Researcher: A loop phenylalanine, flanked by other hydrophobic side chains and next to an aspartate, marks this site on a SnoaL-like domain-containing protein from Bacteroidota.

The target sequence is METMNLPEVVSELVKAQNRHDSIVYANCFAETAVVVDEGQTYNGRTEIERWIKNANENYKIIMKPVRYTETGLTGVLSAEVSGSFDGSPLVLHYHLVFIDGFIQSLKVSI

The starting minibinder is QRLLGISFEELRRRFGVDPGRILYQFQRVASDLYDPEASEETRRRAREAYARLARQNPAFRRLFEAFEAEQ

How do they meet?

Modeller: Mostly through the binder's helix 2, which runs past the target's Phe85 and Asp86 toward its acidic Asp37 and Glu38. Helix 3 reaches the target's His93 and Ile110. Every structure and binding effect here is computed rather than measured. Each variant is compared with the parent sequence, meaning the best design so far.

Researcher: What does Tyr24Asp do in helix 2?

Modeller: It is predicted to diminish binding sharply. Tyr24 rests against the target's Tyr59, Ile61, Phe85 and Leu90, whereas the variant has no reliable placement. A short, charged side chain probably suits this hydrophobic patch poorly.

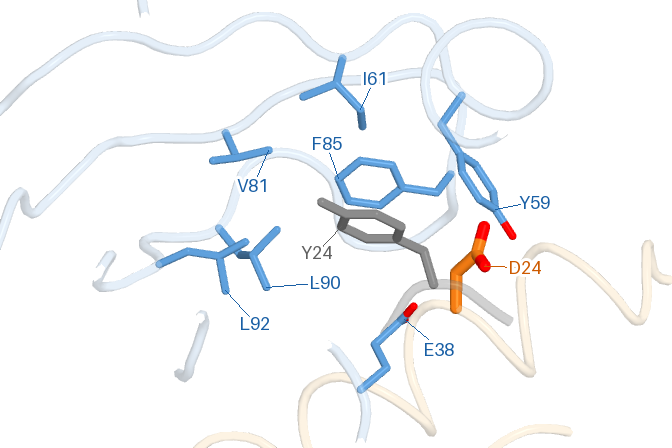
Tyr24Asp is overlaid on the parent's pose near target Tyr59, Ile61 and Phe85, with the old side chain gray, the new orange and target residues blue. Throughout, dashed lines are the polar contacts of just the one model drawn; the discussion ignores those that don't recur across predictions.

Researcher: And Gly20Trp/Gln25Ile/Arg28Tyr, along the same helix?

Modeller: Predicted binding falls steeply, and the docking becomes uncertain. Gly20 only grazes the target, but Gln25 hydrogen-bonds to the target's Gly87 backbone and Arg28 pairs with its Asp37. Isoleucine and tyrosine cannot reproduce those respective interactions, and tryptophan adds bulk, so any of the three could be responsible.

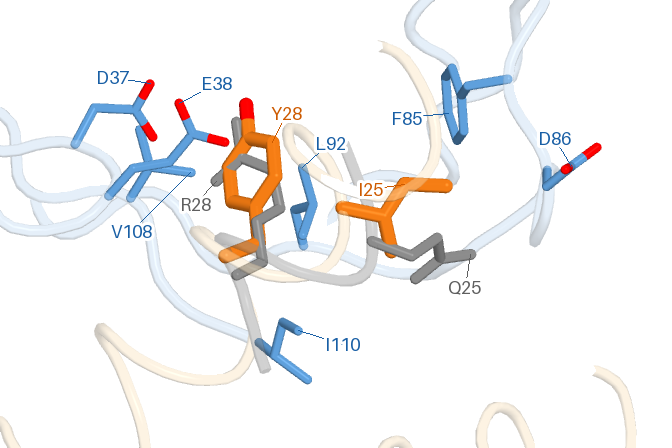
Arg28Tyr and Gln25Ile are shown with target Asp37, Glu38 and Phe85.

Researcher: What about Gln27Asn/Arg28Lys?

Modeller: That pair is predicted to boost binding and becomes the parent sequence. Lys28 keeps the salt bridge to target Asp37 and adds one to neighbouring Glu38, against which Asn27 now settles, although binder Ser31 loses its hydrogen bond to target Gly39. Engaging both acids plausibly helps, but the substitutions are not separated.

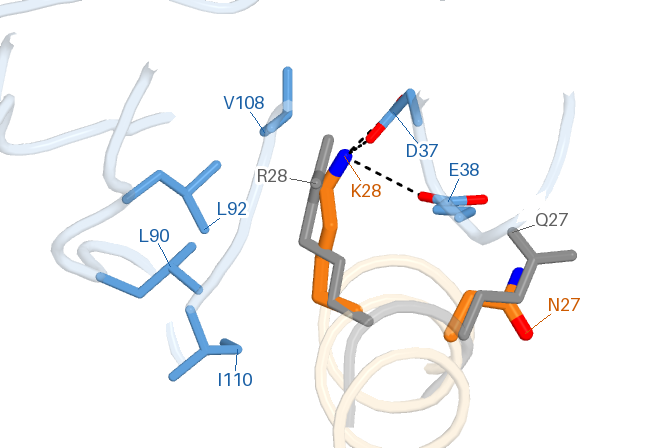
Arg28Lys and Gln27Asn appear beside target Asp37, Glu38 and Leu92.

Researcher: How does Gln25Tyr/Ser31His/Phe60Asn fare, spanning helices 2 and 4?

Modeller: It is expected to diminish binding. Tyr25 lies along the target's Phe85 loop without glutamine's hydrogen bond, His31 bonds to the target's Gly39 backbone, and Asn60 brushes its Asp86. Binder Asp35 also loses its salt bridge to target Lys107. The polar losses may outweigh the gains.

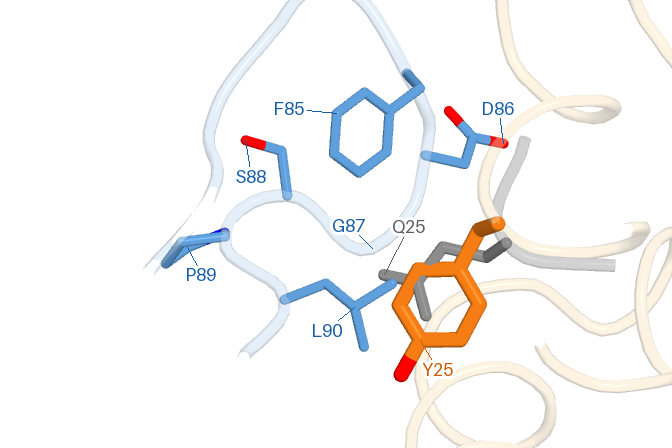
Gln25Tyr is shown with target Phe85, Asp86, Gly87 and Leu90.

Researcher: And Arg21Ala/Asn27Phe/Asp32Ala, all in helix 2?

Modeller: Modelled binding is greatly diminished, with no dependable pose. The alanines remove Arg21's salt bridge to target Asp86 and Asp32's hydrogen bond to the target's Ile110 backbone, while phenylalanine brings a nonpolar ring to the position beside its Glu38. Their individual costs are unresolved.

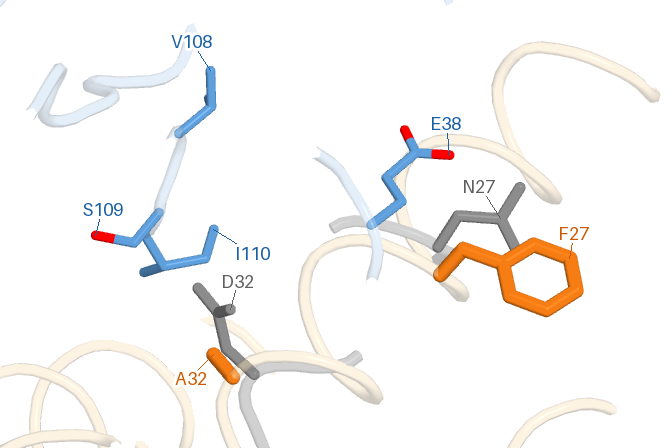
Asn27Phe and Asp32Ala are overlaid on the parent's pose near target Glu38, Ser109 and Ile110.

Researcher: What happens with Ile22Tyr/Tyr24Trp?

Modeller: A large loss of binding is predicted. Yet Tyr22 gains a hydrogen bond to target Asp86, and Trp24 extends across the hydrophobic patch to target Val81 and Leu92. Binder Gln25 shifts from the target's Gly87 and Leu90 to its Asp86. The larger rings may strain the fit, but the contacts do not explain so large a drop.

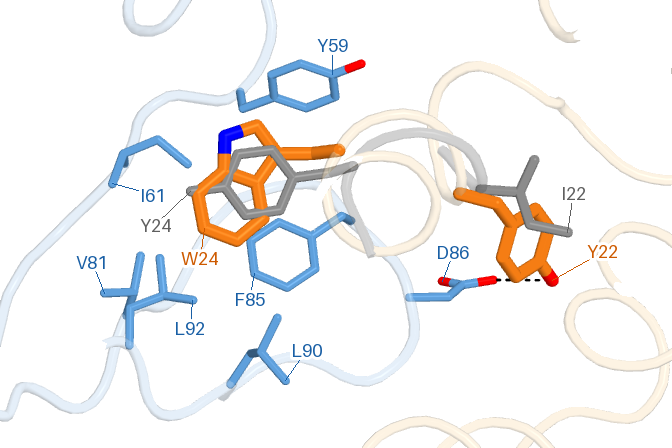
Tyr24Trp and Ile22Tyr appear with target Tyr59, Val81, Phe85 and Asp86.

Researcher: What of Val29Glu/Arg45Ala/Phe60Tyr, in helices 2, 3 and 4?

Modeller: Together they are predicted to diminish binding severely, leaving the binder's position uncertain. In the parent sequence, Val29 and Phe60 contribute little contact, whereas Arg45 hydrogen-bonds to target His93 and leans on target Ile110. That makes its truncation a suspect, though not an isolated cause.

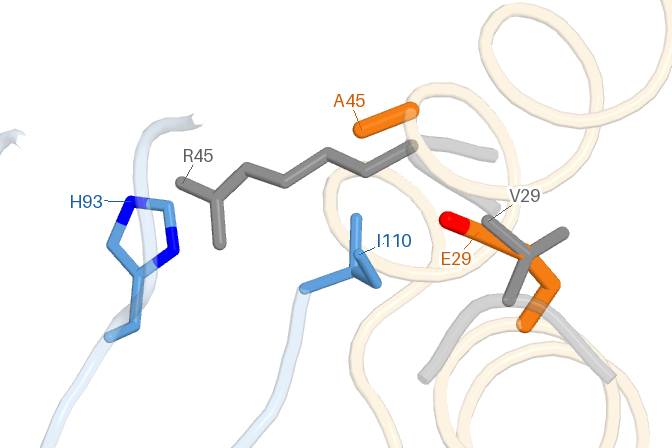
Arg45Ala and Val29Glu are superimposed on the parent's pose beside target His93 and Ile110.

Researcher: And Lys28Ala alone?

Modeller: Computed binding drops heavily, and no convincing complex emerges. Lysine's charged tip pairs with target Asp37 and Glu38, while its chain lies against target Leu92 and Ile110. Alanine offers neither charge nor reach, which probably explains the loss.

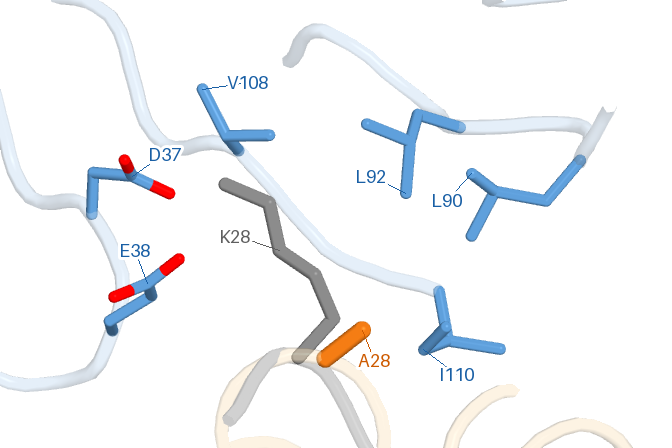
Lys28Ala is overlaid on the parent's pose near target Asp37, Glu38 and Leu92.

Researcher: How about Leu23Val/Tyr24Asn?

Modeller: This variant is predicted to diminish binding greatly and cannot be placed reliably. Leu23 only skims target Tyr59, so losing the Tyr24 ring is the likelier cause. Asparagine is neutral, suggesting that aspartate's trouble here goes beyond charge.

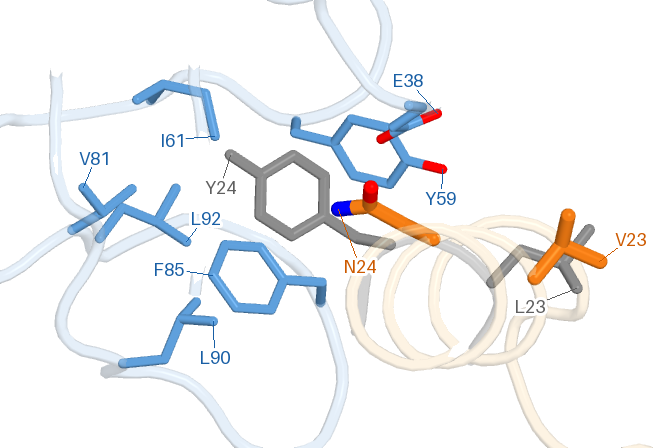
Tyr24Asn and Leu23Val are superimposed on the parent's pose by target Tyr59, Ile61 and Phe85.

Researcher: What does Arg21Ala/Ser31Gln give?

Modeller: Much weaker predicted binding. Ala21 keeps the backbone hydrogen bond to target Asp86 but loses the salt bridge. Gln31 gains hydrogen bonds to the target backbone at Glu38, Gly39 and Val108. Those apparently cannot replace the charge pair, although glutamine could carry its own cost.

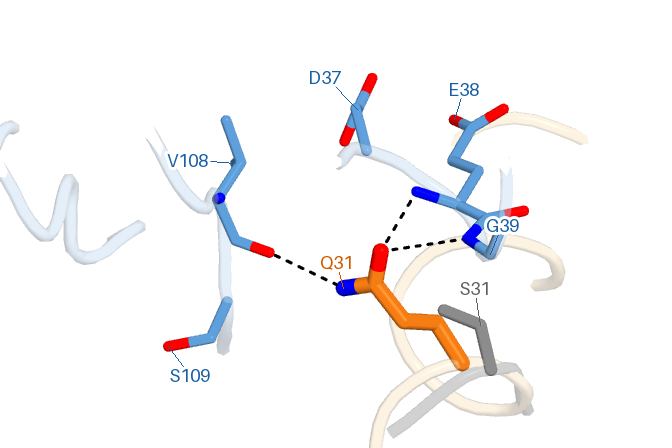
Ser31Gln is shown with target Glu38, Gly39 and Val108.

Researcher: And Lys28Arg/Arg45Gly?

Modeller: Binding is expected to diminish sharply, with no trustworthy pose. Arginine at 28 already pairs with target Asp37 in the starting design, so suspicion falls more on Gly45. It removes the side chain that meets target His93 and Ile110, and may loosen helix 3.

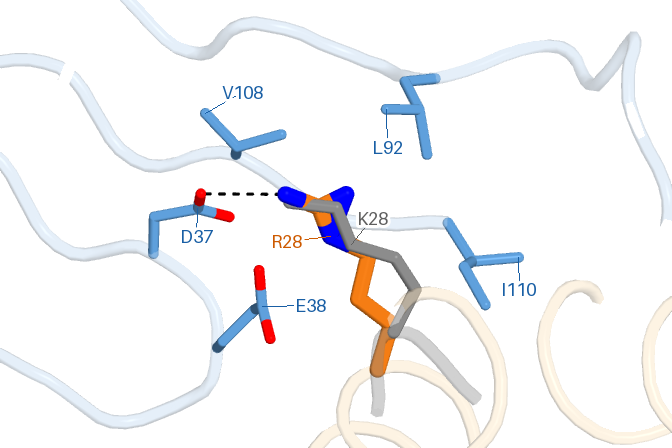
Lys28Arg appears beside target Asp37, Glu38 and Leu92.

Researcher: What about Asn27Gln/Ser31Asn/Asp32Gly?

Modeller: It is predicted to boost binding, and all three substitutions enter the parent sequence. Positions 27 and 31 still touch target Glu38, while Gly32 gives up aspartate's hydrogen bond to target Ile110. Binder Gln25 moves its hydrogen bond from the target's Gly87 to its Asp86. The contacts offer no clear explanation, though removing negative charge near an acidic surface might help.

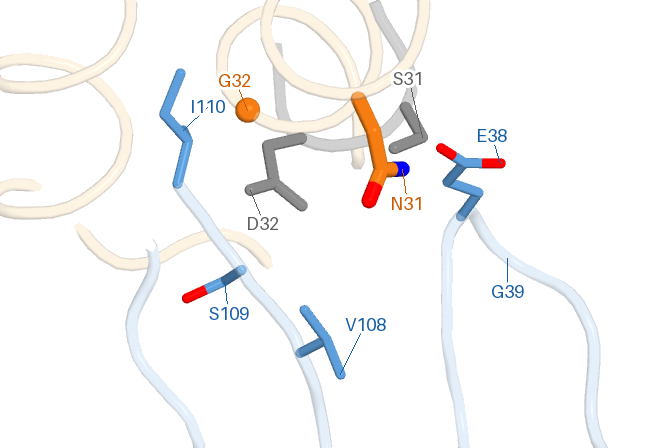
Asp32Gly and Ser31Asn are shown with target Glu38, Ser109 and Ile110.

Researcher: How does Gln25Ala fare?

Modeller: A boost in binding is predicted, so Ala25 joins the parent sequence. Glutamine touches target Phe85 and hydrogen-bonds to the adjacent Asp86 backbone, whereas alanine only grazes that loop. Alanine favors helices and has no flexible side chain to immobilize, which may outweigh the lost bond.

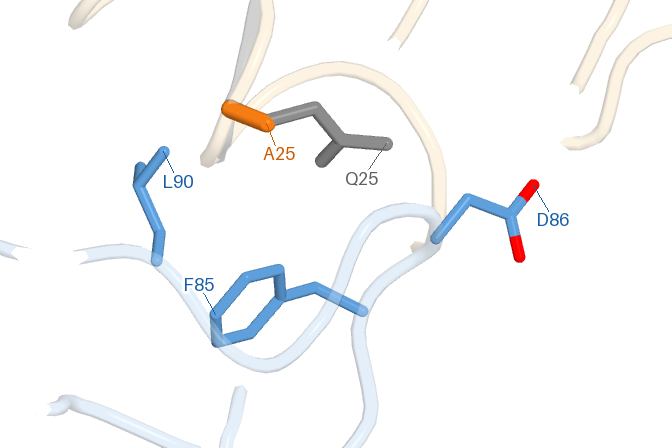
Gln25Ala appears with target Phe85, Asp86 and Leu90.

Researcher: And Leu23Arg/Gln27Leu/Arg45Leu?

Modeller: Predicted binding is essentially unchanged, and the parent sequence stays. Position 23 still skims target Tyr59, and 27 still meets target Glu38. Leu45 loses the hydrogen bond to target His93 and keeps only light contact. That bond may be dispensable, unless the other substitutions compensate.

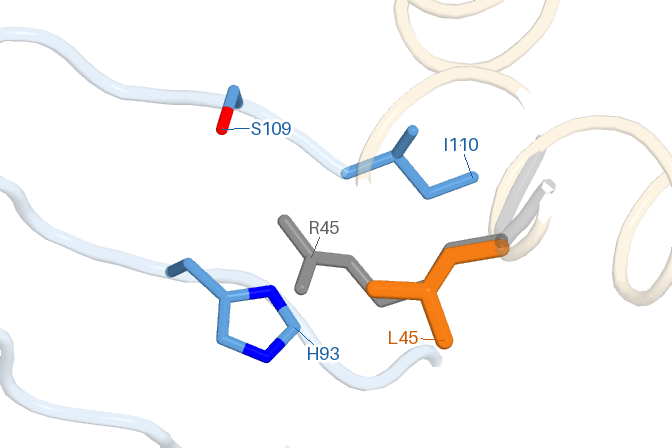
Arg45Leu is shown beside target His93, Ser109 and Ile110.

Researcher: What comes of Tyr24Phe/Lys28Arg?

Modeller: The pair is predicted to diminish binding. Phe24 keeps tyrosine's hydrophobic partners and Arg28 keeps the salt bridges, but position 28 leaves target Leu90, and binder Gln27 and Asn31 withdraw from target Glu38. Either the missing hydroxyl or arginine's broader tip could alter the fit.

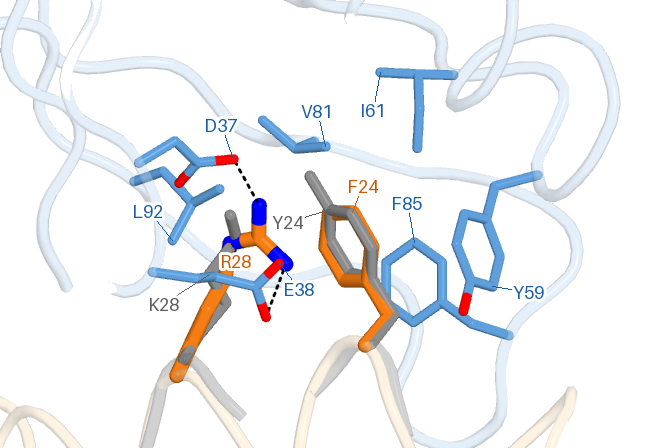
Tyr24Phe and Lys28Arg appear with target Asp37, Glu38, Tyr59 and Phe85.

Researcher: And Phe8Glu/Arg21His/Leu53Ile, across the first three helices?

Modeller: Modelled binding diminishes. Position 8 makes no lasting target contact, and Ile53 meets target Gly87 as leucine does. His21 retains the backbone bond to target Asp86 but loses the salt bridge, echoing Ala21. That is a plausible cause, though Glu8 might also disturb the binder's fold.

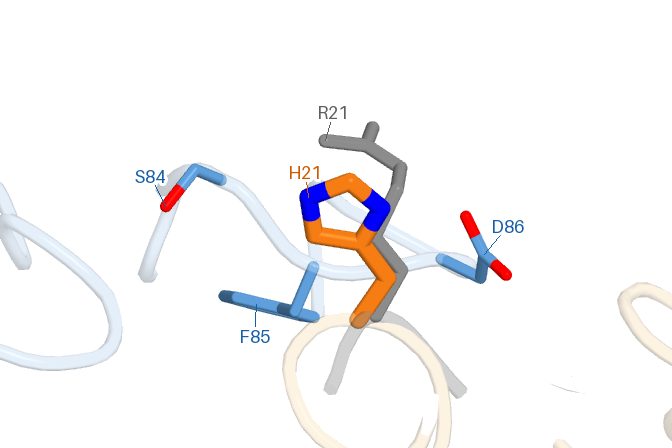
Arg21His is shown with target Ser84, Phe85 and Asp86.

Researcher: What does Arg52Glu do in helix 3?

Modeller: It is predicted to diminish binding. Arg52 hydrogen-bonds to the target backbone at Gly87 and Pro89, while Glu52 makes no stable contact. Glutamate cannot donate those bonds, which likely accounts for the loss despite some new packing elsewhere.

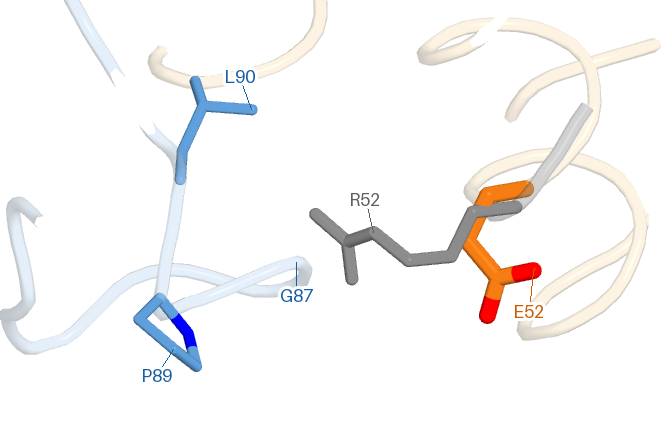
Arg52Glu appears near target Gly87, Pro89 and Leu90.

Researcher: How about Ala25His?

Modeller: Predicted binding falls steeply, and the pose becomes unreliable. Alanine sits lightly against target Phe85, Asp86 and Leu90, where a rigid, polar ring may fit badly. Size alone is not the explanation, since glutamine and tyrosine both dock there in earlier sequences.

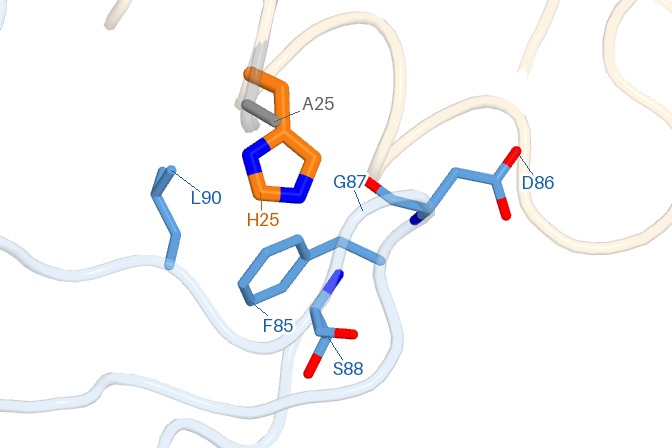
Ala25His is overlaid on the parent's pose beside target Phe85, Asp86 and Leu90.

Researcher: Which design ranks highest overall?

Modeller: The one carrying Gln25Ala/Arg28Lys/Ser31Asn/Asp32Gly, with position 27 back at glutamine. It is predicted to bind far better than the start, with a confidently modelled interface.

Its sequence is QRLLGISFEELRRRFGVDPGRILYAFQKVANGLYDPEASEETRRRAREAYARLARQNPAFRRLFEAFEAEQ

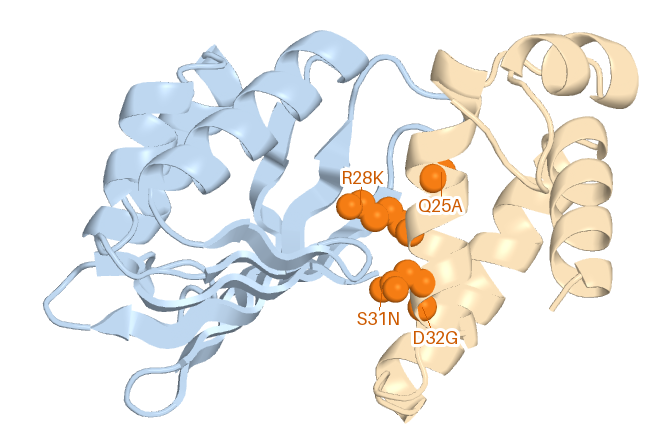
The final complex shows the target in pale blue and the binder in pale orange, with side chains that differ from the start as orange spheres.

Researcher: So what does this target want from a binder?

Modeller: The predictions favor a helix anchored by Tyr24 on the target's hydrophobic patch around Tyr59 and Phe85, Lys28 at its Asp37 and Glu38, and Arg21 at its Asp86. From helix 3, they favor Arg52 donating hydrogen bonds to the target's loop backbone, and a substantial side chain at 45, arginine or perhaps leucine, near its His93 and Ile110. Alanine is preferred at 25, and Gln27, Asn31 and Gly32 are favored as a set.

They disfavor small polar residues at 24, truncation at 28, histidine at 25 and glutamate at 52. Other rings at 24, loss of charge at 21 and tiny residues at 45 also look unfavorable, though that evidence comes only from combined substitutions. Extra contacts alone do not ensure stronger predicted binding, so the favored design keeps its aromatic and charged anchors and stays small at 25.